Designing an Antibody Against an Arsenate Reductase Like Protein

Target, an arsenate reductase like protein from Spirochaeta thermophila: MVCIWRCEVNIIVYGTRKCRNTQKAIRFFKERRIPVQFFDLTERPFSPGEARKIAQALGNDVIDTESRLYRERLAFMEVSLEELLLEHPGALRTPVVREGTRITAGYVPEVWSSWFS

Starting antibody, heavy then light, each chain numbered in sequence from its own first residue: VH: EVQLVQSGAEVKKPGASVKVSCKASGYNSVSNKMYWVRQAPGQGLEWIGEIDIHDLNTNFNEKFKSRATLTVDTSTSTAYLELSSLRSEDTAVYYCARNKGMGYWGQGTLVTVSS VL: DIQMTQSPSSLSASVGDRVTITCKASQNIYSDLAWFQQKPGKAPKGLIYSASNLRSGVPSRFSGSGSGTDFTLTISSLQPEDFATYYCQQYNSFPQTFGQGTKVEIK

The predicted pose of the binder on its target:
Amino acid sequence: MVCIWRCEVNIIVYGTRKCRNTQKAIRFFKERRIPVQFFDLTERPFSPGEARKIAQALGNDVIDTESRLYRERLAFMEVSLEELLLEHPGALRTPVVREGTRITAGYVPEVWSSWFS
Amino acid sequence: EVQLVQSGAEVKKPGASVKVSCKASGYNSVSNKMYWVRQAPGQGLEWIGEIDIHDLNTNFNEKFKSRATLTVDTSTSTAYLELSSLRSEDTAVYYCARNKGMGYWGQGTLVTVSS
Amino acid sequence: DIQMTQSPSSLSASVGDRVTITCKASQNIYSDLAWFQQKPGKAPKGLIYSASNLRSGVPSRFSGSGSGTDFTLTISSLQPEDFATYYCQQYNSFPQTFGQGTKVEIK
């Protein structure tokens, strides 16, 4: 049985080329023959709409509180999650992985596997 | 702009408890820390403790650890300090503050403990 | 506990003066130091974090310097609204502690 329209999965991996967890996520999907779009946050920022949706879905879980940017600067400031996503991607727990309305932060292959069962 | 609005002044007897509230303008902020500090009349500032409003972890000044409780109600965006077994020495203005380094402060709540 | 000692405890100055307040920690706190301004009957206001980083909305006449144990708050040209008590605070180690304050008064 061929299920062209409803079986196709659109994965977006947001991150940077230097982030090991981003690299591992891209490899995870490629090894499974799942189409993946890489969105390089060093080349272009989230749109305001994307940032709002990610902030609503993940809340503070999207923040890498161990990052230097967070520890040395953002922890001292009153900055919204949307502003962090738009202007401070260095403090994100990359990769941010999206399939439709499902969004994760960090390297969580067990969750991604459940998306294809 | 962050705005922290605290509950009104309180008068208590020795041995009683007090619960001070601090309402914040939402929790959609990257900074997770709420701090509590007090200032006795004519005195300096004394750190009571802190709570991470996301994971609810607390750290206390040992001086208060046995008597102080920090909580958060995320549905109302309100943090609370409860201090039990009050003494006259606990008479002070109690402040909540937000962000590491305490960048943003509530207006303060005077707690008076007298016989 | 880390003791924070401010100098002087009070000072008198005129509008336009350069004012310097020092804060000494009893042990190394690296740059984990904040400065605050407090006017009578008001909550403290954050001025500086990480020893030298000026908070948003704070006038550029305020500056901070130092690391380790010795820290300085400088007001380059004192204004009428700057007459207040100033506190330093360390957040390197628990319990967080404040200096005893420095009162800046009009001469």
């Amino acid at each position: 049985m061929v299920c062209i329209w409803r079986c196709e999965v659109n994965i977006i991996v947001y991150g940077t080329r230097k982030c090991r967890n981003t690299q591992k996520a891209i490899r995870f999907f490629k090894e499974r023959r799942i189409p993946v779009q890489f969105f390089d946050l060093t080349e272009r920022p989230f749109s305001p709409g994307e940032a709002r949706k990610i902030a609503q879905a993940l809340g503070n879980d999207v923040i890498d509180t161990e990052s230097r940017l967070y520890r040395e600067r953002l922890a001292f400031m009153e900055v919204s999650l949307e502003e962090l996503l738009l202007e401070h991607p260095g403090a994100l727990r990359t990769p941010v992985v999206r399939e439709g309305t499902r969004i994760t932060a960090g390297y969580v292959p067990e969750v991604w596997s459940s998306w294809f069962s | 702009e962050v705005q922290l609005v605290q509950s009104g002044a309180e008068v208590k007897k020795p041995g009683a408890s007090v619960k001070v509230s601090c309402k914040a303008s939402g929790y959609n902020s990257v900074s997770n820390k709420m701090y509590w500090v007090r200032q006795a009349p004519g005195q300096g500032l004394e750190w009571i403790g802190e709570i991470d409003i996301h994971d609810l972890n607390t750290n206390f000044n040992e001086k208060f650890k046995s008597r102080a409780t920090l909580t958060v109600d995320t549905s109302t965006s309100t943090a609370y300090l409860e201090l039990s077994s009050l003494r006259s020495e606990d008479t002070a203005v109690y402040y909540c503050a937000r962000n590491k380094g305490m960048g943003y402060w509530g207006q303060g709540t005077l707690v008076t403990v007298s016989s | 506990d880390i003791q924070m000692t401010q100098s002087p405890s009070s000072l008198s100055a005129s509008v336009g003066d350069r004012v310097t307040i020092t804060c000494k920690a009893s042990q190394n706190i690296y740059s984990d130091l904040a400065w605050f301004q407090q006017k009578p009957g008001k909550a403290p206001k954050g001025l500086i974090y990480s020893a030298s980083n000026l908070r948003s909305g704070v006038p550029s006449r305020f500056s901070g310097s130092g690391s380790g144990t010795d820290f300085t708050l400088t007001i380059s040209s004192l204004q009428p609204e700057d007459f207040a008590t100033y506190y330093c605070q360390q957040y390197n180690s628990f319990p967080q502690t404040f200096g005893q304050g420095t009162k800046v008064e009009i001469k």

Every structure and result below is a computer model's view of the interface, not a laboratory finding.

1. Would a variant with tyrosine in place of heavy Asn28 and tryptophan in place of light Arg55 be preferred over the baseline, here the starting antibody, for engaging the target? Asn28 sits in the first heavy loop, CDR-H1, with only slight contact to the target's Ser80 and Leu81. Arg55, in the second light loop, CDR-L2, uses its side chain to hydrogen-bond to the backbone of the target's Phe76.
Result: No, the baseline is predicted to bind better, and it stays. Tyr28 still makes only slight contact, now with Val79 and Ser80, while Trp55 lies against Phe76 without the hydrogen bond. Tryptophan's bulk may be a poor exchange for arginine's polar grip, but the two mutations came together, so the blame can't be assigned.

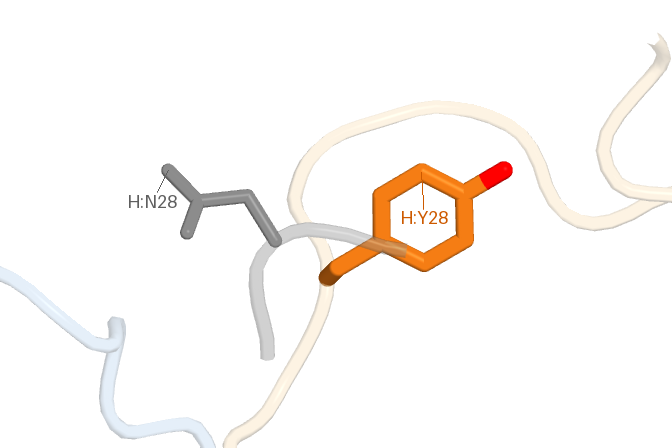
Heavy Asn28 to tyrosine, with the old binder laid onto the new pose; the old side chain is gray, the new one orange and target residues blue, though none is close enough to be drawn here. These views use one predicted model apiece and draw its polar contacts as dashes; the text follows the consensus of the predictions, so the two can differ.

2. How does putting histidine in place of heavy Ser29 and asparagine in place of heavy Arg98 change affinity for the target? Ser29, in CDR-H1, hydrogen-bonds to the target's Asn60 through its backbone and also to Glu78. Arg98, at the start of the third heavy loop, CDR-H3, lies near Glu78 with little direct contact.
Result: Probably lowers it, so the baseline is unchanged. Both new residues hydrogen-bond to Glu78, yet heavy Asn32 and His54 lose their hydrogen bonds to Asn60 and Asp61. One plausible cost is the loss of arginine's positive charge beside a negative glutamate, though this pair can't separate that from the change at 29.

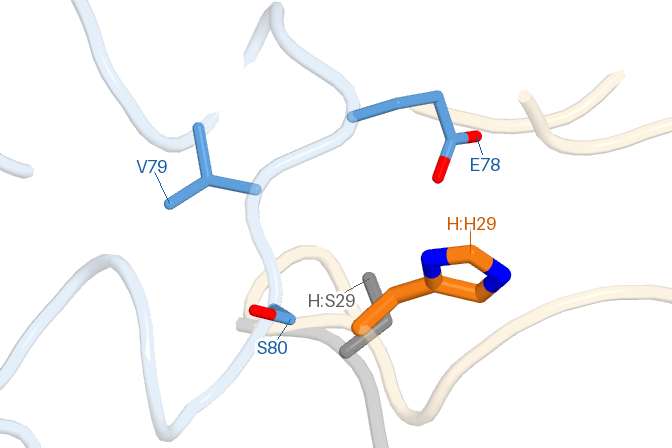
Heavy Ser29 to histidine, with the target's Glu78, Val79 and Ser80.

3. Answer with up, down, or flat: how does glutamate in place of heavy Arg98 affect binding? This mutation stands alone, at the same arginine near the target's Glu78.
Result: Down, by prediction, and the baseline holds. Glu98 keeps no lasting contact with the target. Elsewhere, heavy Ser29 loses its hydrogen bond to Glu78 and His54 no longer rests against Asn60. The likely reason is charge: two glutamates facing each other should repel.

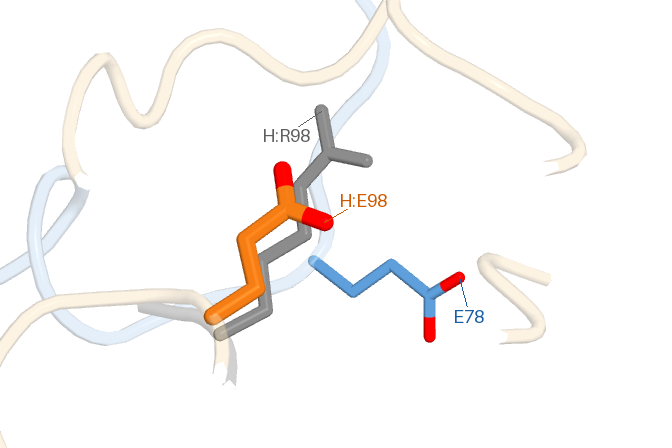
Heavy Arg98 to glutamate, with the target's Glu78.

4. Is the variant with tyrosine in place of heavy Val30 and serine in place of heavy Gly101 a weaker or stronger partner for the target? Val30, in CDR-H1, nestles among the target's Ile63, Tyr70, Val79, Leu81 and Leu84, and its backbone hydrogen-bonds to Tyr70 and to the backbone of Val79. Gly101, in CDR-H3, only grazes Phe76.
Result: Much weaker, it appears, so the baseline remains. Tyr30 still reaches most of the greasy patch and adds Leu74, with a hydrogen bond to that residue's backbone, but the two bonds made by the backbone of residue 30 are gone. Ser101 now lies against Phe76. Tyrosine is probably too large for a place that suits valine, although the serine may share the blame.

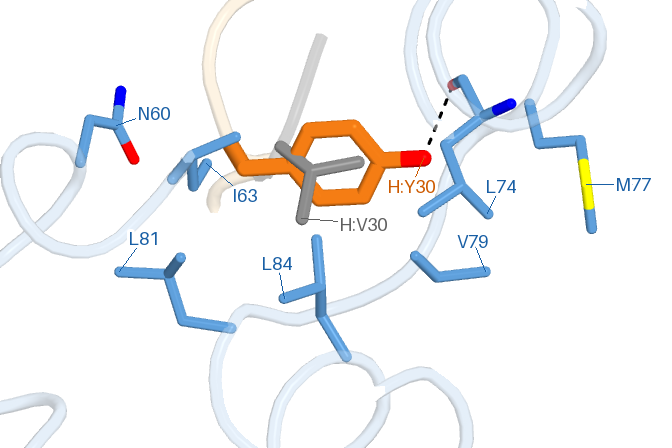
Heavy Val30 to tyrosine, with target residues including Ile63, Leu74, Val79 and Leu84.

5. Would a variant with tryptophan in place of heavy Arg98 be preferred over the baseline for engaging the target? The arginine is still the one beside the target's Glu78, and nothing else changes.
Result: No, the baseline is predicted to bind better. Trp98 finds no lasting contact. Heavy Asn28 now touches Ser80, but Ser29 loses its hydrogen bonds to Asn60 and Glu78, and Asn32 loses its own to Asn60. Tryptophan is large but uncharged, so it probably can't offer Glu78 what arginine can.

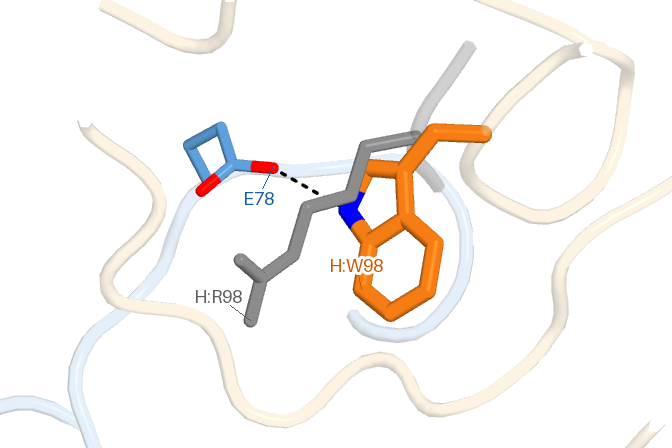
Heavy Arg98 to tryptophan, with the target's Glu78.

6. How does leucine in place of heavy Tyr104 change affinity for the target? Tyr104 sits near the end of CDR-H3, where its side chain rests against the target's Glu78.
Result: Probably raises it, and the Leu104 design becomes the new baseline. Leucine still rests against Glu78, and heavy Asn99 now also touches Met77. Yet heavy Ser29 and Asn32 lose hydrogen bonds to Asn60, and His54 loses its bond to Asp61. The contacts don't explain the gain; they show only that the tyrosine ring isn't needed here.

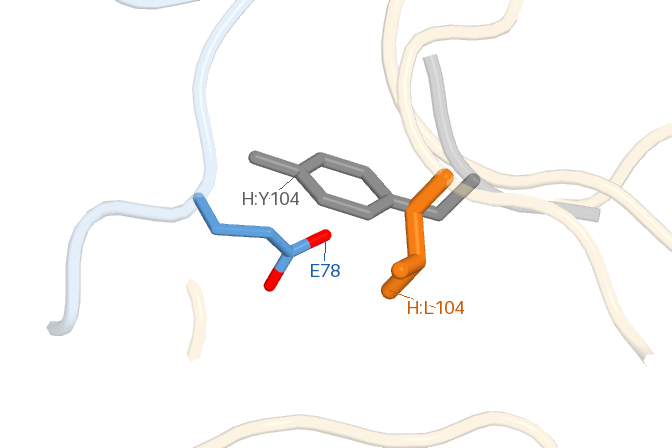
Heavy Tyr104 to leucine, with the target's Glu78.

7. Answer with up, down, or flat: how does tyrosine in place of heavy Leu104, together with phenylalanine in place of light Arg55, affect binding? Leu104 rests against the target's Glu78, and Arg55 hydrogen-bonds to the backbone of Phe76. The first mutation restores the starting residue.
Result: Down, by prediction, so Leu104 and Arg55 both stay. Tyr104 still touches Glu78, Phe55 only skims Phe76, and heavy Asn99 loses its contact with Met77. Phenylalanine can't make arginine's side-chain hydrogen bond, which may be part of the cost, but returning the tyrosine could account for some or all of it.

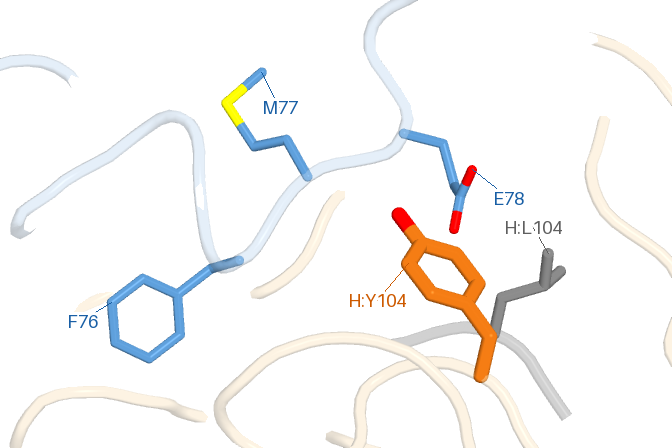
Heavy Leu104 to tyrosine, with the target's Phe76, Met77 and Glu78.

8. Is the variant with leucine in place of heavy Asn32 and tryptophan in place of light Tyr49 a weaker or stronger partner for the target? In the baseline, Asn32, in CDR-H1, makes only slight contact with the target's Asn60. Tyr49, a framework residue just before CDR-L2, hydrogen-bonds to Arg73 and lies against Phe76.
Result: Stronger, it appears, and both mutations carry forward into the new baseline. Leu32 settles against Asn60 and Ile63, and Trp49 covers Arg73 and Phe76. Heavy Val30 also reaches Leu74, and His54 regains its hydrogen bond to Asp61. A greasy leucine plausibly suits Ile63 better than a polar asparagine does, but this pair alone can't say which mutation matters.

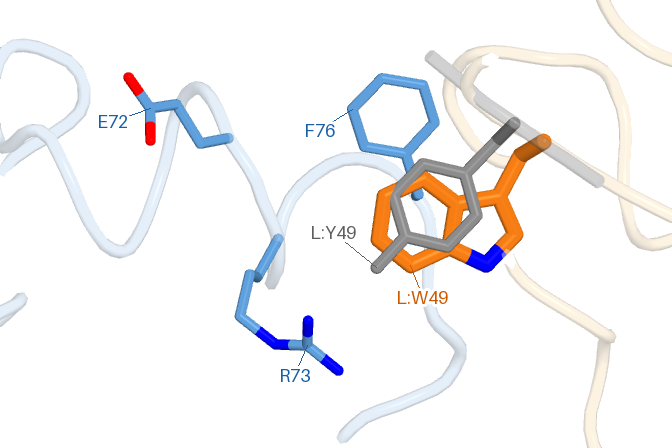
Light Tyr49 to tryptophan, with the target's Glu72, Arg73 and Phe76.

9. Would a variant with tyrosine in place of heavy His54 and glutamate in place of light Gln96 be preferred over the baseline for engaging the target? His54, in the second heavy loop, CDR-H2, rests against the target's Asn60 and hydrogen-bonds to Asp61. Gln96, in the third light loop, CDR-L3, has no lasting contact.
Result: No, the baseline is predicted to bind far better. The model can't settle on how this variant sits against the target, so its new contacts can't be read. Tyrosine is bulkier than histidine and may not fit the same spot, but the added negative charge at 96 could matter too.

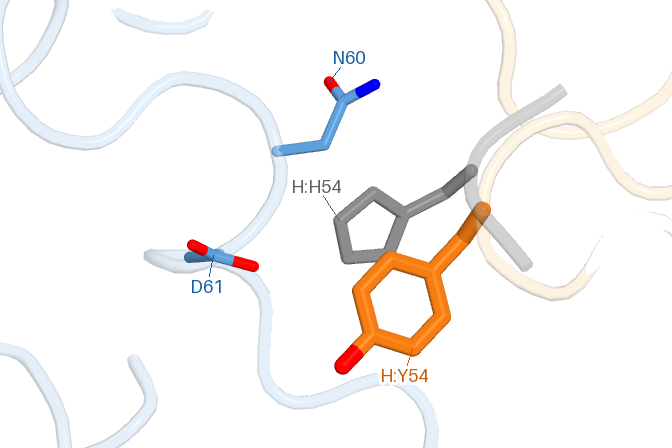
Heavy His54 to tyrosine, with the variant laid onto the earlier design's pose and the target's Asn60 and Asp61 shown.

10. How does valine in place of light Tyr91 change affinity for the target? Tyr91, in CDR-L3, lays its ring against the target's Phe76.
Result: Probably lowers it by a wide margin, so the tyrosine stays. Val91 has no lasting contact with the target, and heavy Tyr27 also loses its hydrogen bond to the backbone of Glu78. Valine is smaller and has no aromatic ring, so it likely leaves Phe76 without its partner.

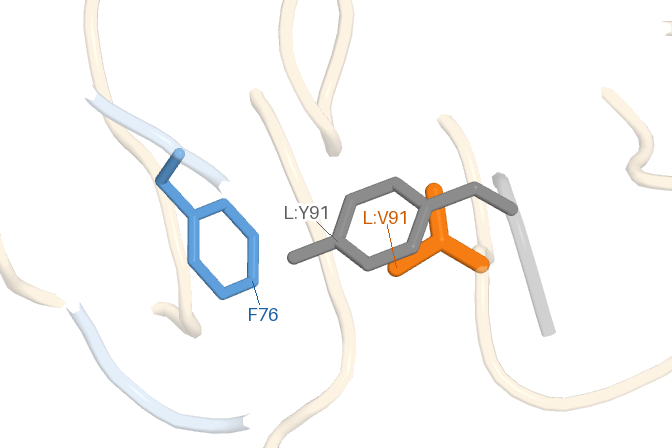
Light Tyr91 to valine, with the target's Phe76.

11. Answer with up, down, or flat: how does asparagine in place of light Asp32 affect binding? Asp32 sits in the first light loop, CDR-L1, and has no lasting contact with the target.
Result: Flat, by prediction, and the baseline keeps its aspartate. Asn32 makes no lasting contact either. The mutation removes a negative charge but barely alters size, and at a position away from the target that probably counts for little.

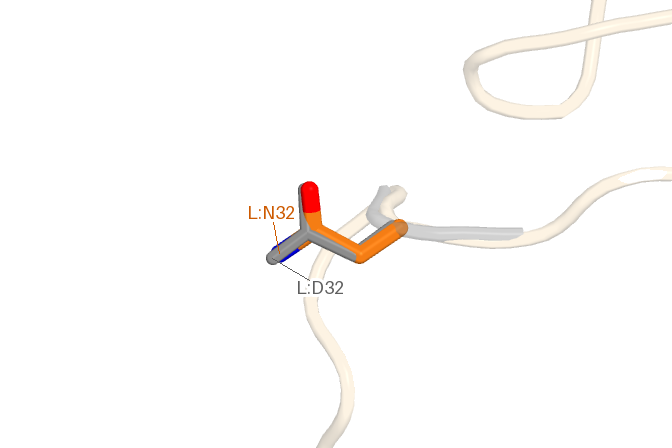
Light Asp32 to asparagine, with no target residue close enough to be drawn.

12. Is the variant with arginine in place of heavy Asn28 and aspartate in place of heavy Gly101 a weaker or stronger partner for the target? In the baseline, Asn28 pairs backbone to backbone with the target's Leu81 and rests against it. Gly101 only grazes Phe76.
Result: Weaker, it appears, and the baseline stands. Arg28 keeps both contacts with Leu81, Asp101 now lies against Phe76, and heavy Ser31 gains a hydrogen bond to Glu78. Nothing in these contacts explains the drop, and the two mutations can't be told apart.

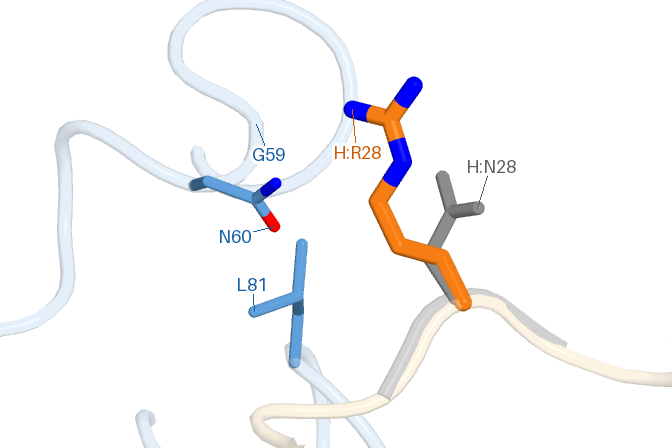
Heavy Asn28 to arginine, with the target's Gly59, Asn60 and Leu81.

13. Would a variant with valine in place of heavy His54 be preferred over the baseline for engaging the target? This mutation is made alone, at the histidine that touches the target's Asn60 and hydrogen-bonds to Asp61.
Result: No, the baseline is predicted to bind far better. The model finds no dependable placement for this variant, so there are no new contacts to interpret. Valine's side chain can't form hydrogen bonds, and losing the link to Asp61 is a likely cause.

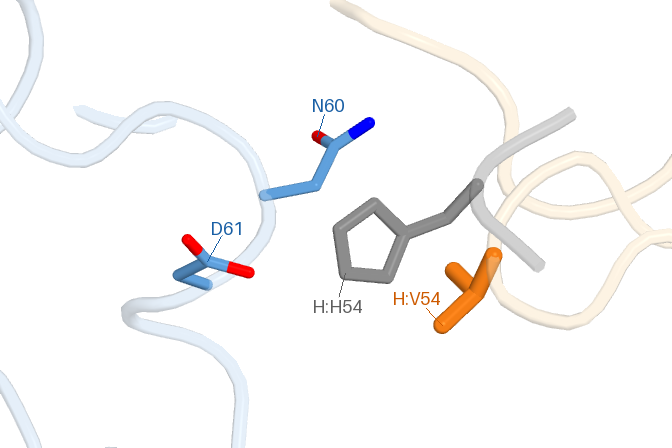
Heavy His54 to valine, with the variant laid onto the earlier design's pose and the target's Asn60 and Asp61 shown.

14. How does putting arginine in place of heavy Ile53 and glycine in place of heavy Asn99 change affinity for the target? Ile53, in CDR-H2, has no lasting contact. Asn99, in CDR-H3, touches the target's Phe76, Met77 and Glu78, and its side chain hydrogen-bonds to Glu78 and to the backbone of Met77.
Result: Probably raises it, and both mutations enter the new baseline. Arg53 comes only lightly near Asn60, and Gly99 keeps just faint contact with Ala75 and Glu78. Meanwhile heavy Asn28 gains a hydrogen bond to Asn60, Ser31 gains one to Glu78, and Ser29 rests against Glu78. These new contacts may repay what Asn99 gave up, but the contacts don't settle it, nor show which mutation helps.

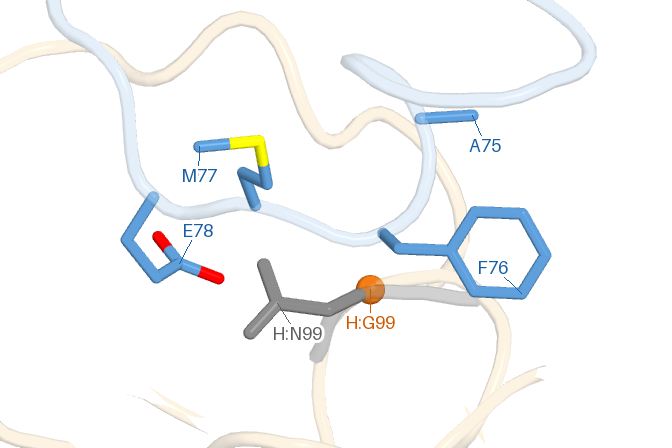
Heavy Asn99 to glycine, with the target's Ala75, Phe76, Met77 and Glu78.

15. Answer with up, down, or flat: how does glutamate in place of heavy Val30 affect binding? Val30 now nestles among the target's Ile63, Tyr70, Leu74, Val79 and Leu84, and its backbone still bonds to Tyr70 and Val79.
Result: Down, and by a large step, according to the prediction. The valine stays. The model gives no reliable pose, so Glu30's contacts are unknown. A charged side chain is a poor match for a mostly greasy pocket, which is the probable reason.

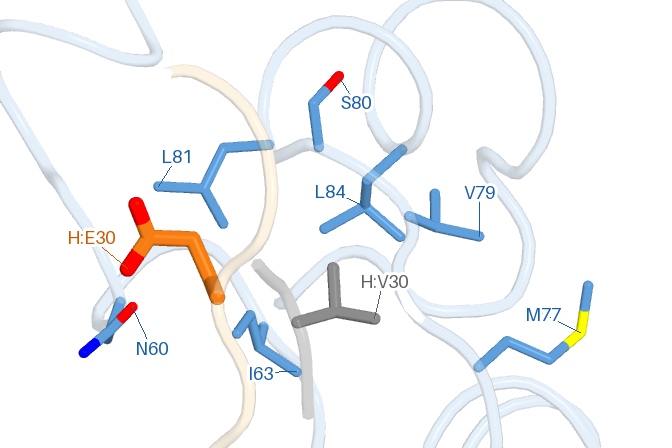
Heavy Val30 to glutamate, with the variant laid onto the earlier design's pose and target residues including Ile63, Val79, Leu81 and Leu84 shown.

16. Is the variant with phenylalanine in place of heavy Leu32 and arginine in place of heavy Gly101 a weaker or stronger partner for the target? Leu32 rests against the target's Asn60 and Ile63, while Gly101 makes only slight contact with Phe76.
Result: Far weaker, it appears, so the baseline is kept. Neither new residue can be placed with confidence. Both are larger than what they replace, and crowding is a reasonable guess, but the pair doesn't reveal which one does the harm.

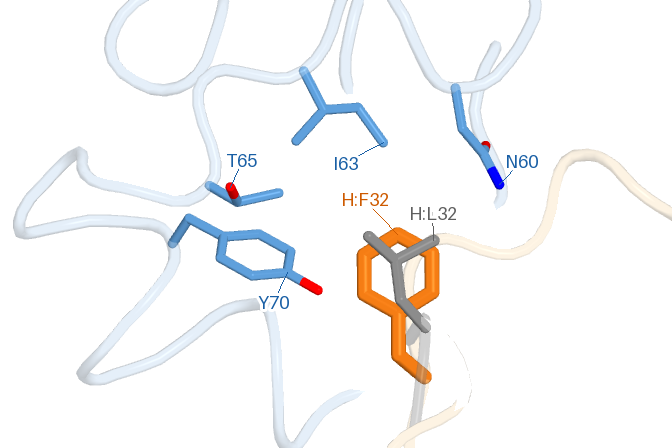
Heavy Leu32 to phenylalanine, with the target's Asn60, Ile63, Thr65 and Tyr70.

17. Would a variant with phenylalanine in place of light Trp49 be preferred over the baseline for engaging the target? Trp49 lies across the target's Arg73 and Phe76.
Result: No; neither is predicted to bind better, and the tryptophan stays. Phe49 keeps the contact with Phe76 but gives up Arg73, while heavy Val2 now touches Glu78. An aromatic ring against Phe76 is probably what this position mainly supplies.

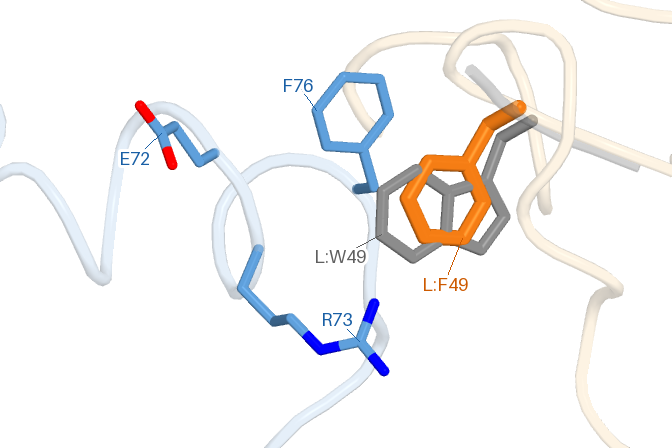
Light Trp49 to phenylalanine, with the target's Glu72, Arg73 and Phe76.

18. How does tyrosine in place of light Trp49 change affinity for the target? The tryptophan is still the one spanning the target's Arg73 and Phe76, and the mutation restores the starting residue.
Result: Probably leaves it unchanged, so the baseline stands. Tyr49 rests against Phe76 but not Arg73, and heavy Val2 again touches Glu78. Any of the three aromatic residues seems to serve here, which hints that Leu32 did more than Trp49 in the gain they shared, though the surrounding design has changed since then.

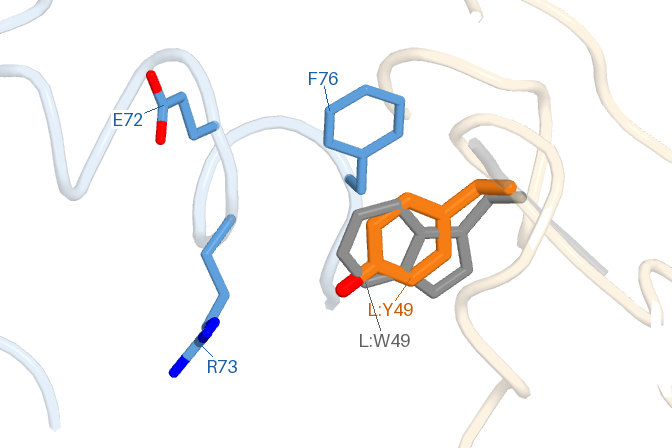
Light Trp49 to tyrosine, with the target's Glu72, Arg73 and Phe76.

The best design overall is the baseline set in round 14. It carries heavy Leu32, Arg53, Gly99 and Leu104 and light Trp49, and is predicted to bind far better than the starting antibody: VH: EVQLVQSGAEVKKPGASVKVSCKASGYNSVSLKMYWVRQAPGQGLEWIGEIDRHDLNTNFNEKFKSRATLTVDTSTSTAYLELSSLRSEDTAVYYCARGKGMGLWGQGTLVTVSS VL: DIQMTQSPSSLSASVGDRVTITCKASQNIYSDLAWFQQKPGKAPKGLIWSASNLRSGVPSRFSGSGSGTDFTLTISSLQPEDFATYYCQQYNSFPQTFGQGTKVEIK

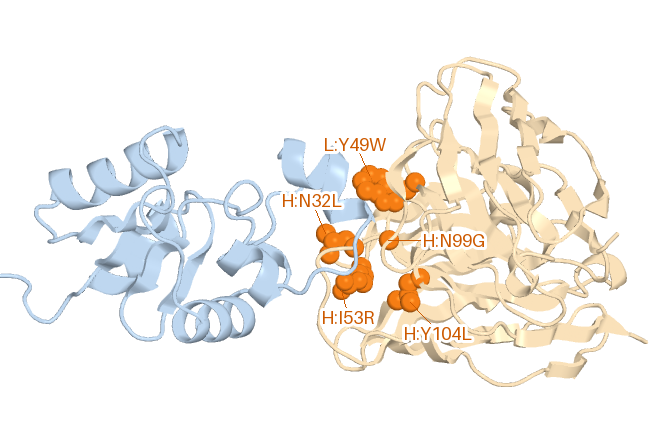
The whole final complex, with the target pale blue, the binder pale orange and the side chains that differ from the start shown as orange spheres.

What this target wants from a binder

The predictions favor a heavy chain that fills a greasy pocket and a light chain that covers Phe76. At heavy 30, keep a small, greasy valine among Ile63, Tyr70, Leu74, Val79 and Leu84; glutamate alone is predicted to be very costly, and so is tyrosine, though it came with a second mutation. Leucine at heavy 32 looks favorable beside Ile63, while phenylalanine there did badly in a pair.

Near the target's Glu78, keep a positive charge. Arg98 forms a salt bridge with it in the final model, and glutamate, tryptophan and, in a pair, asparagine all fare worse. Leucine serves better than tyrosine at heavy 104. At heavy 54, keep histidine for its contacts with Asn60 and Asp61; valine alone is heavily disfavored, and tyrosine was too, in a pair.

On the light chain, Phe76 calls for aromatic partners: tyrosine at 91, and any of tryptophan, tyrosine or phenylalanine at 49. Arg55, which bonds to the backbone of Phe76, is best left alone, since both replacements came out worse, each alongside another mutation.

Some lessons stay open. Arginine at heavy 53 and glycine at heavy 99 help as a pair, with no telling which matters. Every pair that replaced Gly101 did worse, so glycine is the cautious choice there. Contact lists are also an imperfect guide: leucine at 104 is favored even though hydrogen bonds disappear elsewhere.